The target is a Sigma-70-like protein from Actinomycetota.

Target sequence: MLPPELTPASQIALTLRAVGGLTTAEIARAFLVPEATMAQRISRARQKIRASGARFTVPSDMNPVLHVLYLIFNEGYTASSGPSLHRAELAREAIRLTRIVHALLPSDGEVAGLLALMLLTDARRPARTRADGSLVPLAEQDRSLWDRALVDEGLALVRWALQHTRVGVYQVQAAIAAVHAEAGTAGQTD

Starting minibinder sequence: SYEENRKELAEAIFPILDEMGIDEEDAEKVTDLILKMVKMIVDEDDDSEKFAEIYKEAKDIIDSA

Modelled complex:
């Protein structure tokens, strides 16, 4: 049970801070609010927890948490200008957090679907930029550069989720990404 | 099971294709082709030539829209 005084947004922010070690700036960007606003939300949420004596627990409705994780990932993955190390770390941190959530909820199909979607998308990272930093359109990407370990893990998660759980929105998106990833390997020899 | 999820997956894929500007008849066909490929992934069907043929057919329809 979650502390009754915390809004869903505050619960998500504290979960991301406590479990994932994300900075206030990173969380603020994911929520599309100014950093000062997020800092105030986090500070108020911490005060309520201390005053109530309640322990912070994982929310029973995971949809808002998954949505925030996806927004964090998208911010890190789609950034093509500015400090690329900062953006790549944000996407990898979203994956790490989602792995933690998956470990806590291993039978949740939408958690598995989101993790799969992140892995299948991030597998393309080595093929997205040329040596000069310019972007490579998806159709022109050298698929042999895709991280095969990430592709294989993502495919396994999609397969498991579709076989054992009721399909949801992240599983749908992951299935489409899986089809695209498999098309890149069609006809290749092992 | 995947068969239990197939209809819901189709209903979720179709609007994505519709937003891409693909007409109703072509969107239904592409949805079916995607579902065939997803089933191959779920079943671990390693027939890469069959997969590539289905993928090319779906891509050709999408590209012509």
């Amino acid at each position: 049970m979650l502390p009754p005084e915390l809004t869903p947004a505050s619960q998500i922010a504290l979960t991301l801070r406590a479990v994932g070690g994300l900075t206030t700036a990173e969380i603020a960007r994911a929520f599309l609010v100014p950093e000062a606003t997020m800092a105030q939300r986090i500070s108020r949420a911490r005060q309520k927890i201390r005053a109530s004596g309640a322990r912070f627990t994982v929310p029973s409705d995971m949809n808002p948490v998954l949505h925030v994780l996806y927004l964090i990932f998208n911010e890190g993955y789609t950034a093509s200008s500015g400090p690329s190390l900062h953006r790549a770390e944000l996407a990898r941190e979203a994956i790490r957090l989602t792995r933690i959530v998956h470990a806590l909820l291993p039978s949740d199909g939408e958690v598995a679907g989101l993790l799969a979607l992140m892995l299948l998308t991030d597998a393309r990272r080595p093929a997205r930029t040329r040596a000069d930093g310019s972007l490579v359109p998806l159709a022109e990407q050298d698929r042999s550069l895709w991280d095969r370990a990430l592709v294989d893990e993502g495919l396994a998660l999609v397969r498991w989720a579709l076989q054992h759980t009721r399909v949801g929105v992240y599983q749908v998106q992951a299935a489409i990404a899986a089809v695209h990833a498999e098309a890149g390997t069609a006809g290749q020899t092992d | 099971s995947y068969e239990e999820n197939r209809k819901e997956l189709a209903e979720a894929i179709f609007p994505i294709l519709d937003e891409m500007g693909i007409d109703e008849e072509d969107a239904e066909k592409v949805t079916d082709l995607i579902l065939k490929m997803v089933k191959m992934i779920v079943d671990e069907d390693d027939d890469s030539e069959k997969f590539a043929e289905i993928y090319k057919e779906a891509k050709d329809i999408i590209d012509s829209a």

All structures and binding outcomes here are computed, and none has been tested by experiment.

## Design 1: E8V and V42E

The starting binder, which serves as the baseline, has no reliably placed interface, so neither E8 in its first helix nor V42 in its second has known partners. With E8V and V42E, predicted affinity decreases. Placement remains uncertain, and the two effects cannot be separated.

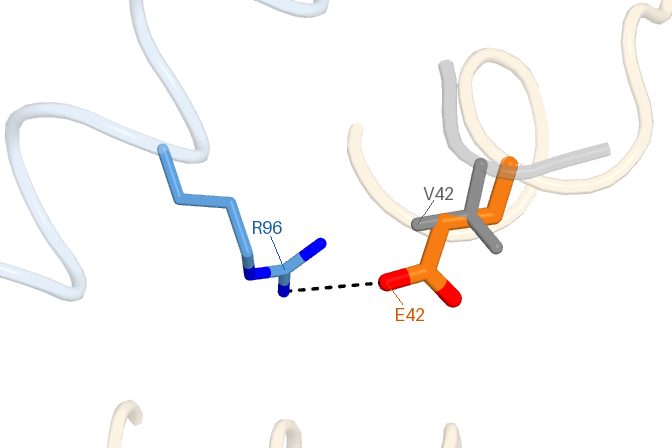
V42E near target R96, with the old binder superposed on the new pose; close-ups show old side chains in gray, new ones in orange and target residues in blue. In every panel, a dashed line is a polar contact in that particular model; only those that persist from model to model count as bonds in the text.

## Design 2: N5T and L9A

N5T and L9A alter two first-helix residues without assigned contacts. The modelled interaction gets weaker. No dependable pose emerges, though alanine may remove useful hydrophobic surface.

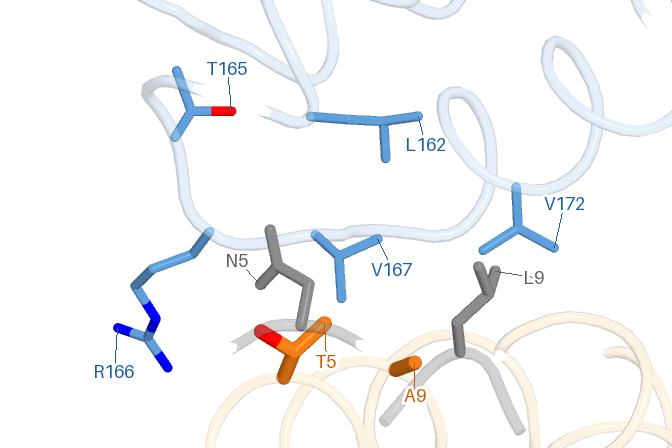
N5T and L9A with target L162, T165, R166, V167 and V172.

## Design 3: E44V

E44V removes a charge from a binder loop whose partners are unknown. Predicted affinity decreases, and the binding geometry is still too uncertain to show why.

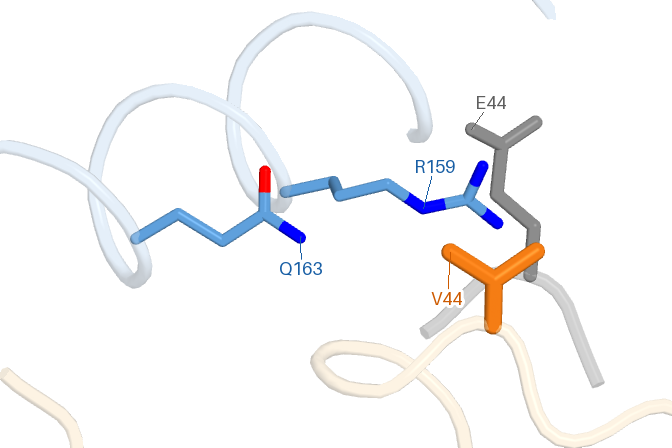
E44V with target R159 and Q163.

## Design 4: E8D and V42W

E8D shortens an acidic side chain and V42W adds a bulky ring, both at sites without established contacts. The pair weakens the modelled interaction. The complex stays poorly defined, and neither substitution can be singled out.

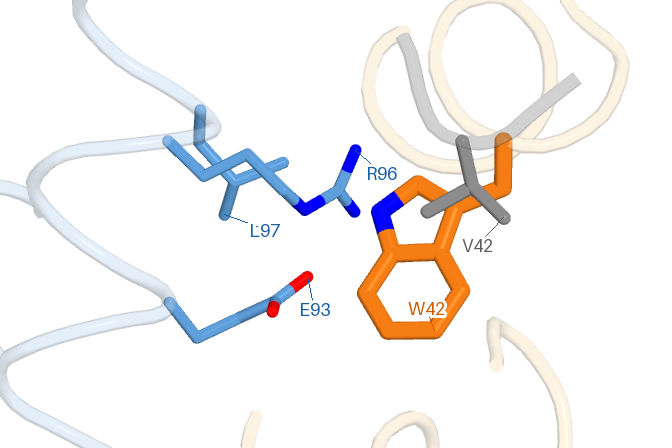
V42W near target E93, R96 and L97, with the old binder superposed on the new pose.

## Design 5: Y55S

Y55S replaces a third-helix aromatic residue, which has no assigned partner, with a small polar one. Predicted affinity is about the same, and the baseline is kept. Without a settled pose, this says little about the tyrosine's value.

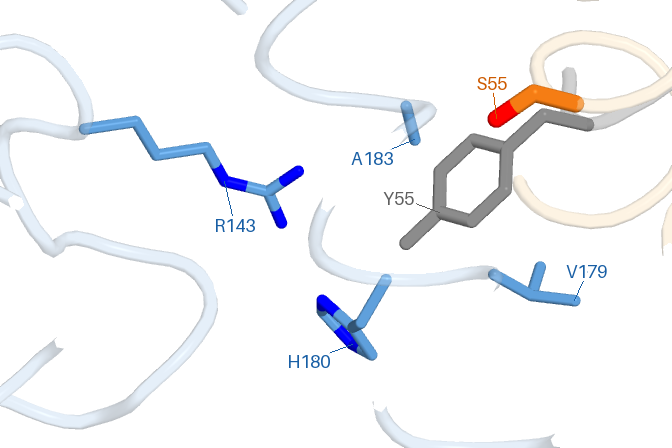
Y55S with target R143, V179, H180 and A183.

## Design 6: M37W

In the second helix, M37W exchanges a flexible side chain with unknown contacts for a rigid ring. The modelled interaction gets weaker, and no trustworthy contacts are available to explain it.

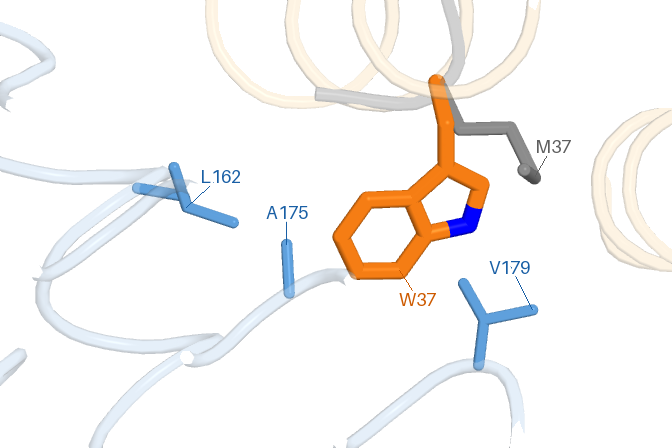
M37W near target L162, A175 and V179, with the old binder superposed on the new pose.

## Design 7: N5S

N5S shortens the binder's N5, still without a defined partner. Predicted affinity decreases and docking stays ambiguous. Both designs that replace this asparagine fare worse, but only this one isolates it.

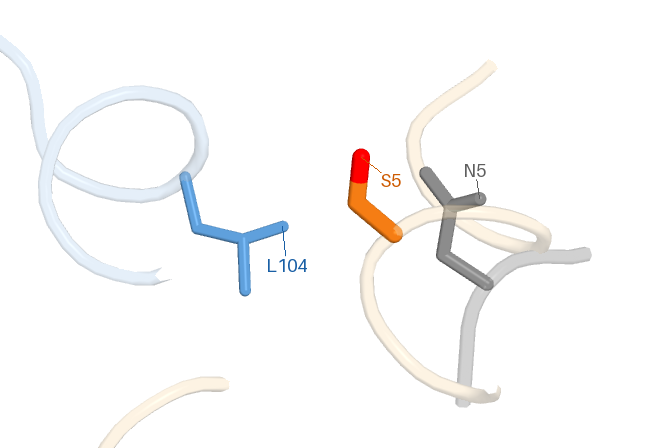
N5S near target L104, with the old binder superposed on the new pose.

## Design 8: Y2F and S48K

Y2F removes a first-helix hydroxyl and S48K adds a positive charge to the third helix; neither original residue has known contacts. The modelled interaction gets stronger, and this design becomes the baseline.

A defined pose now appears. F2 forms a backbone-to-backbone hydrogen bond with target L162, and K48 rests against target A186. That bond does not itself require phenylalanine, and the gain cannot be assigned to either substitution alone.

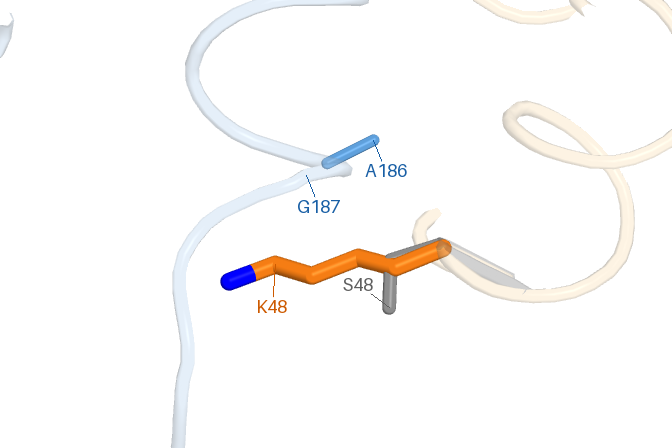
S48K with target A186 and G187.

## Design 9: V42G

V42G removes a side chain that lies against target L162 and Q163, at a position that also makes a backbone hydrogen bond to Q163. Predicted affinity decreases sharply, and the defined pose is lost. Glycine probably gives up nonpolar contact while loosening the second helix.

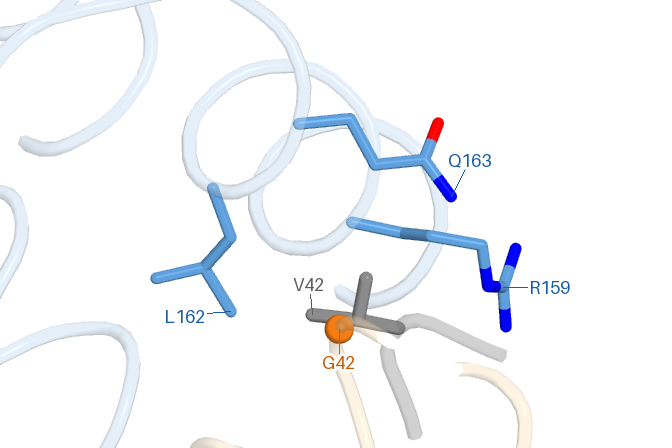
V42G with target R159, L162 and Q163.

## Design 10: K59M

K59M replaces a third-helix lysine, which has no persistent target contact, with an uncharged residue of similar length. The modelled interaction gets much stronger, and the substitution joins the baseline.

M59 has no persistent contact either, but binder Y55 now meets target H180. The benefit may be indirect, with methionine helping the third helix settle against the target.

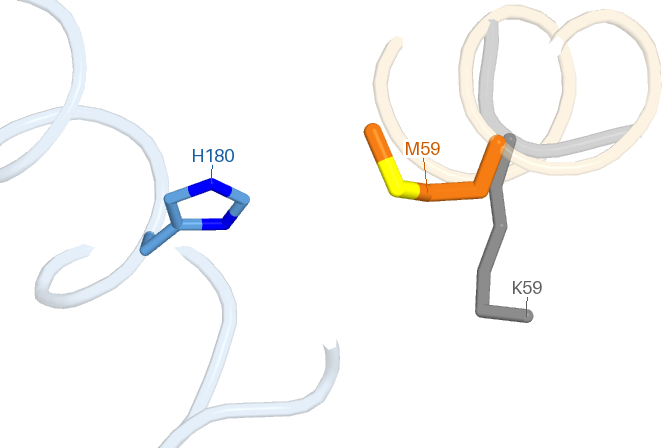
K59M with target H180.

## Design 11: A12I and I41V

A12I enlarges a first-helix residue that touches target V172. I41V shortens a second-helix residue that contacts target A178, V179 and E182 and makes a backbone hydrogen bond to R159. Together they cause a large decrease in predicted affinity. The binder loses its defined placement, which could reflect crowding at position 12, lost packing at 41, or both.

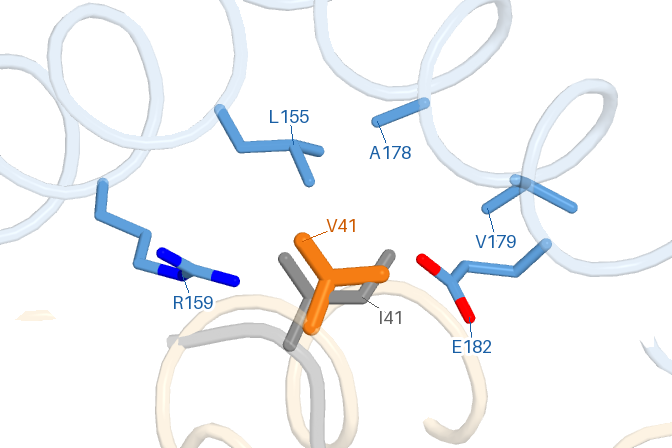
I41V with target L155, R159, A178, V179 and E182.

## Design 12: M59F

M59F puts an aromatic ring in place of the binder's methionine, which so far lacks a consistent partner. The modelled interaction gets much weaker. F59 does reach target H180, so the contacts do not explain the loss; a rigid ring may fit less readily than a flexible chain.

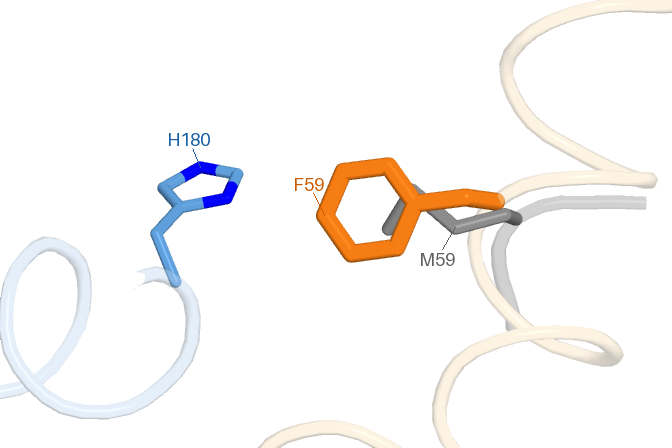
M59F with target H180.

## Design 13: I41V

Here I41V is made alone, trimming one carbon from the side chain that meets target A178, V179 and E182. Predicted affinity decreases steeply.

V41 keeps the backbone hydrogen bond to R159 and the contact with E182, but no longer reaches A178 or V179. Isoleucine's extra length apparently matters for filling this nonpolar patch. I41V could thus account for much of the loss in design 11, leaving the effect of A12I unresolved.

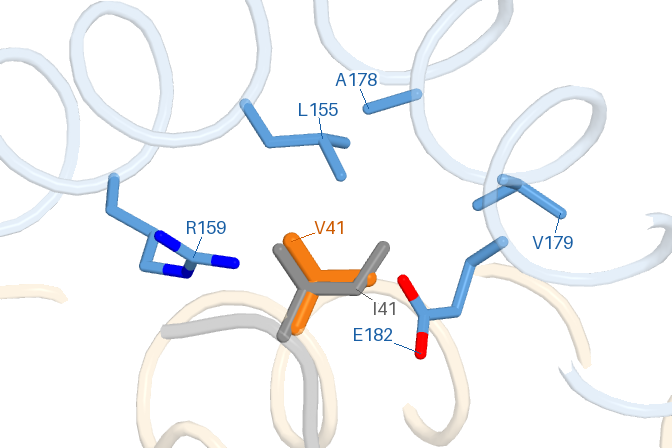
I41V with target L155, R159, A178, V179 and E182.

## Design 14: M37V and F51W

M37V shortens a residue lying on target V179, while F51W enlarges a third-helix ring that covers target V179, E182 and A183. The modelled interaction is far weaker, and no reliable pose remains. Both substitutions reshape the packing around V179, so either could be responsible.

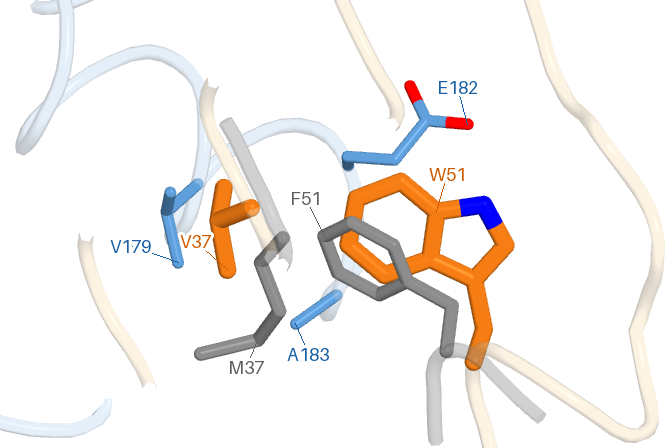
M37V and F51W near target V179, E182 and A183, with the variant superposed on the earlier pose.

## Design 15: I41R

I41R introduces a long, charged side chain where isoleucine sits against target A178, V179 and E182. Predicted affinity shows a large decrease, and the binder can no longer be placed with confidence. Although E182 offers an opposite charge, the site seems to need a close nonpolar fit that neither arginine nor valine provides.

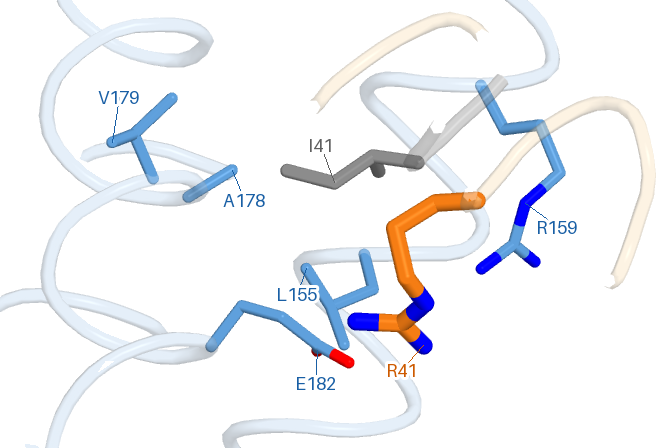
I41R near target L155, R159, A178, V179 and E182, with the variant superposed on the earlier pose.

## Design 16: I34Y

I34Y places a larger residue at a second-helix position with no lasting target contact. Predicted affinity increases, and the substitution is carried into the baseline.

Y34 lies against target V179 and forms a hydrogen bond with H180. Tyrosine probably suits this spot because it offers both a ring for the nonpolar surface and a hydroxyl for the neighboring histidine.

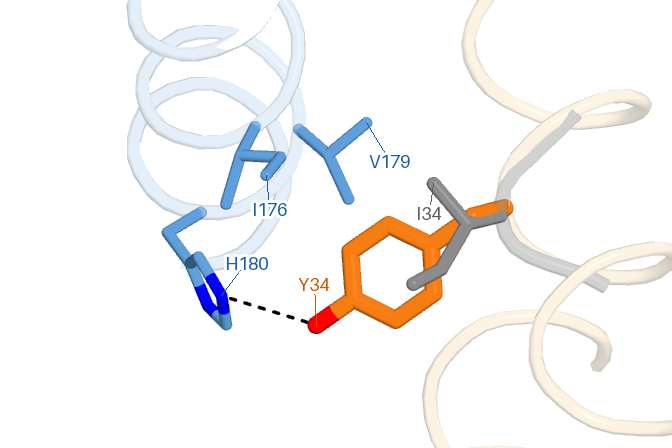
I34Y with target I176, V179 and H180.

## Design 17: F51T

F51T exchanges the ring covering target V179, E182 and A183 for a small polar side chain. The modelled interaction gets weaker.

T51 only grazes E182 and A183. Target H180 also loses a hydrogen bond from binder Y55 and a contact with M59, both present in the current baseline. Binder K48 regains contact with target A186, but binder D46 comes close to the like-charged E182. These changes suggest that F51 helps position the whole third helix.

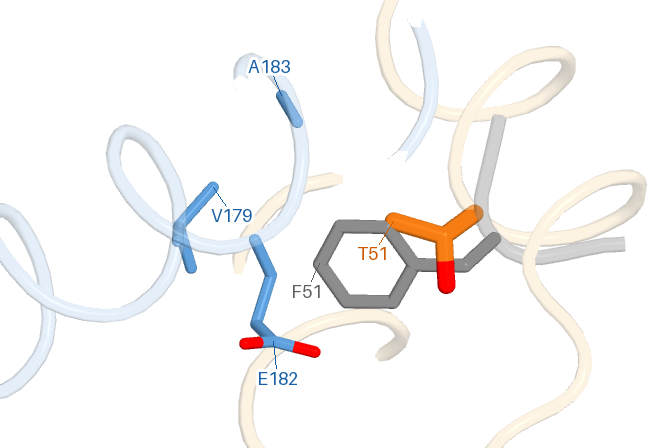
F51T with target V179, E182 and A183.

## Design 18: E44L

E44L makes a binder loop residue hydrophobic where it rests against target R159. Predicted affinity decreases.

L44 still touches R159, and binder K48 picks up target A186, so lost contacts do not explain the result. Together with E44V, it suggests that an acidic residue is preferable near this arginine, although no salt bridge is seen.

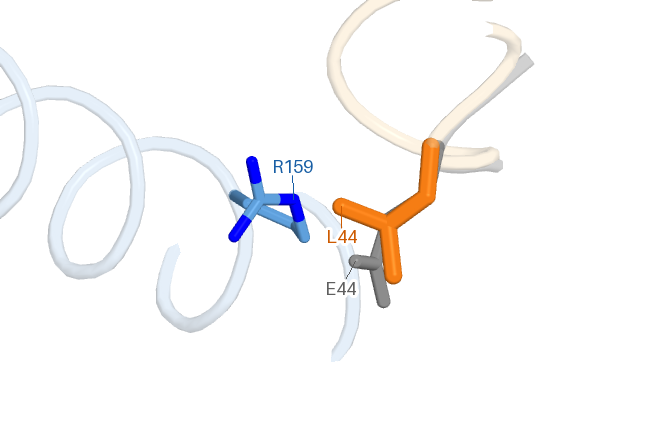
E44L with target R159.

## The resulting design

Design 16 is the best overall, carrying Y2F, I34Y, S48K and K59M. Its modelled interaction is much stronger than that of the start, and its interface is predicted with confidence.

Final sequence: SFEENRKELAEAIFPILDEMGIDEEDAEKVTDLYLKMVKMIVDEDDDKEKFAEIYKEAMDIIDSA

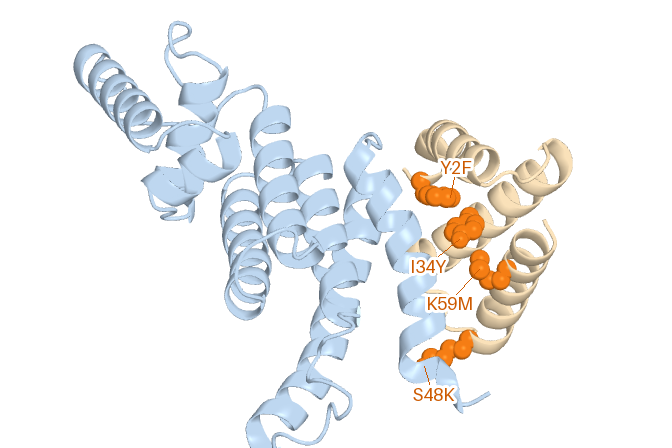
The final complex, with the target in pale blue, the binder in pale orange and side chains that differ from the start as orange spheres.

## What the predictions favor

The predictions favor closely fitted hydrophobic side chains around target V179, supplied by binder Y34, M37, I41, F51 and Y55. Position 41 prefers isoleucine, which also reaches target L155 and A178, and position 51 prefers phenylalanine to threonine. Target H180 takes hydrogen bonds from binder Y34 and Y55 and contact from M59, where methionine outperforms lysine and phenylalanine.

Binder V42 covers target L162 and Q163, and E44 sits beside target R159. In the binder's first helix, F2 meets target L162, N5 hydrogen-bonds to the backbone of L162, T165 and V167, and E8 forms a salt bridge with R166. Binder L9, A12 and I13 cover target V172 and I176, though none was changed alone. K48 has no steady contact in the final complex, so its role is uncertain.

The models disfavor valine or arginine at binder position 41, glycine at 42, serine at 5, tryptophan at 37 and aliphatic replacements at 44. Reaching an additional target residue is not enough to raise predicted affinity, as F59 shows.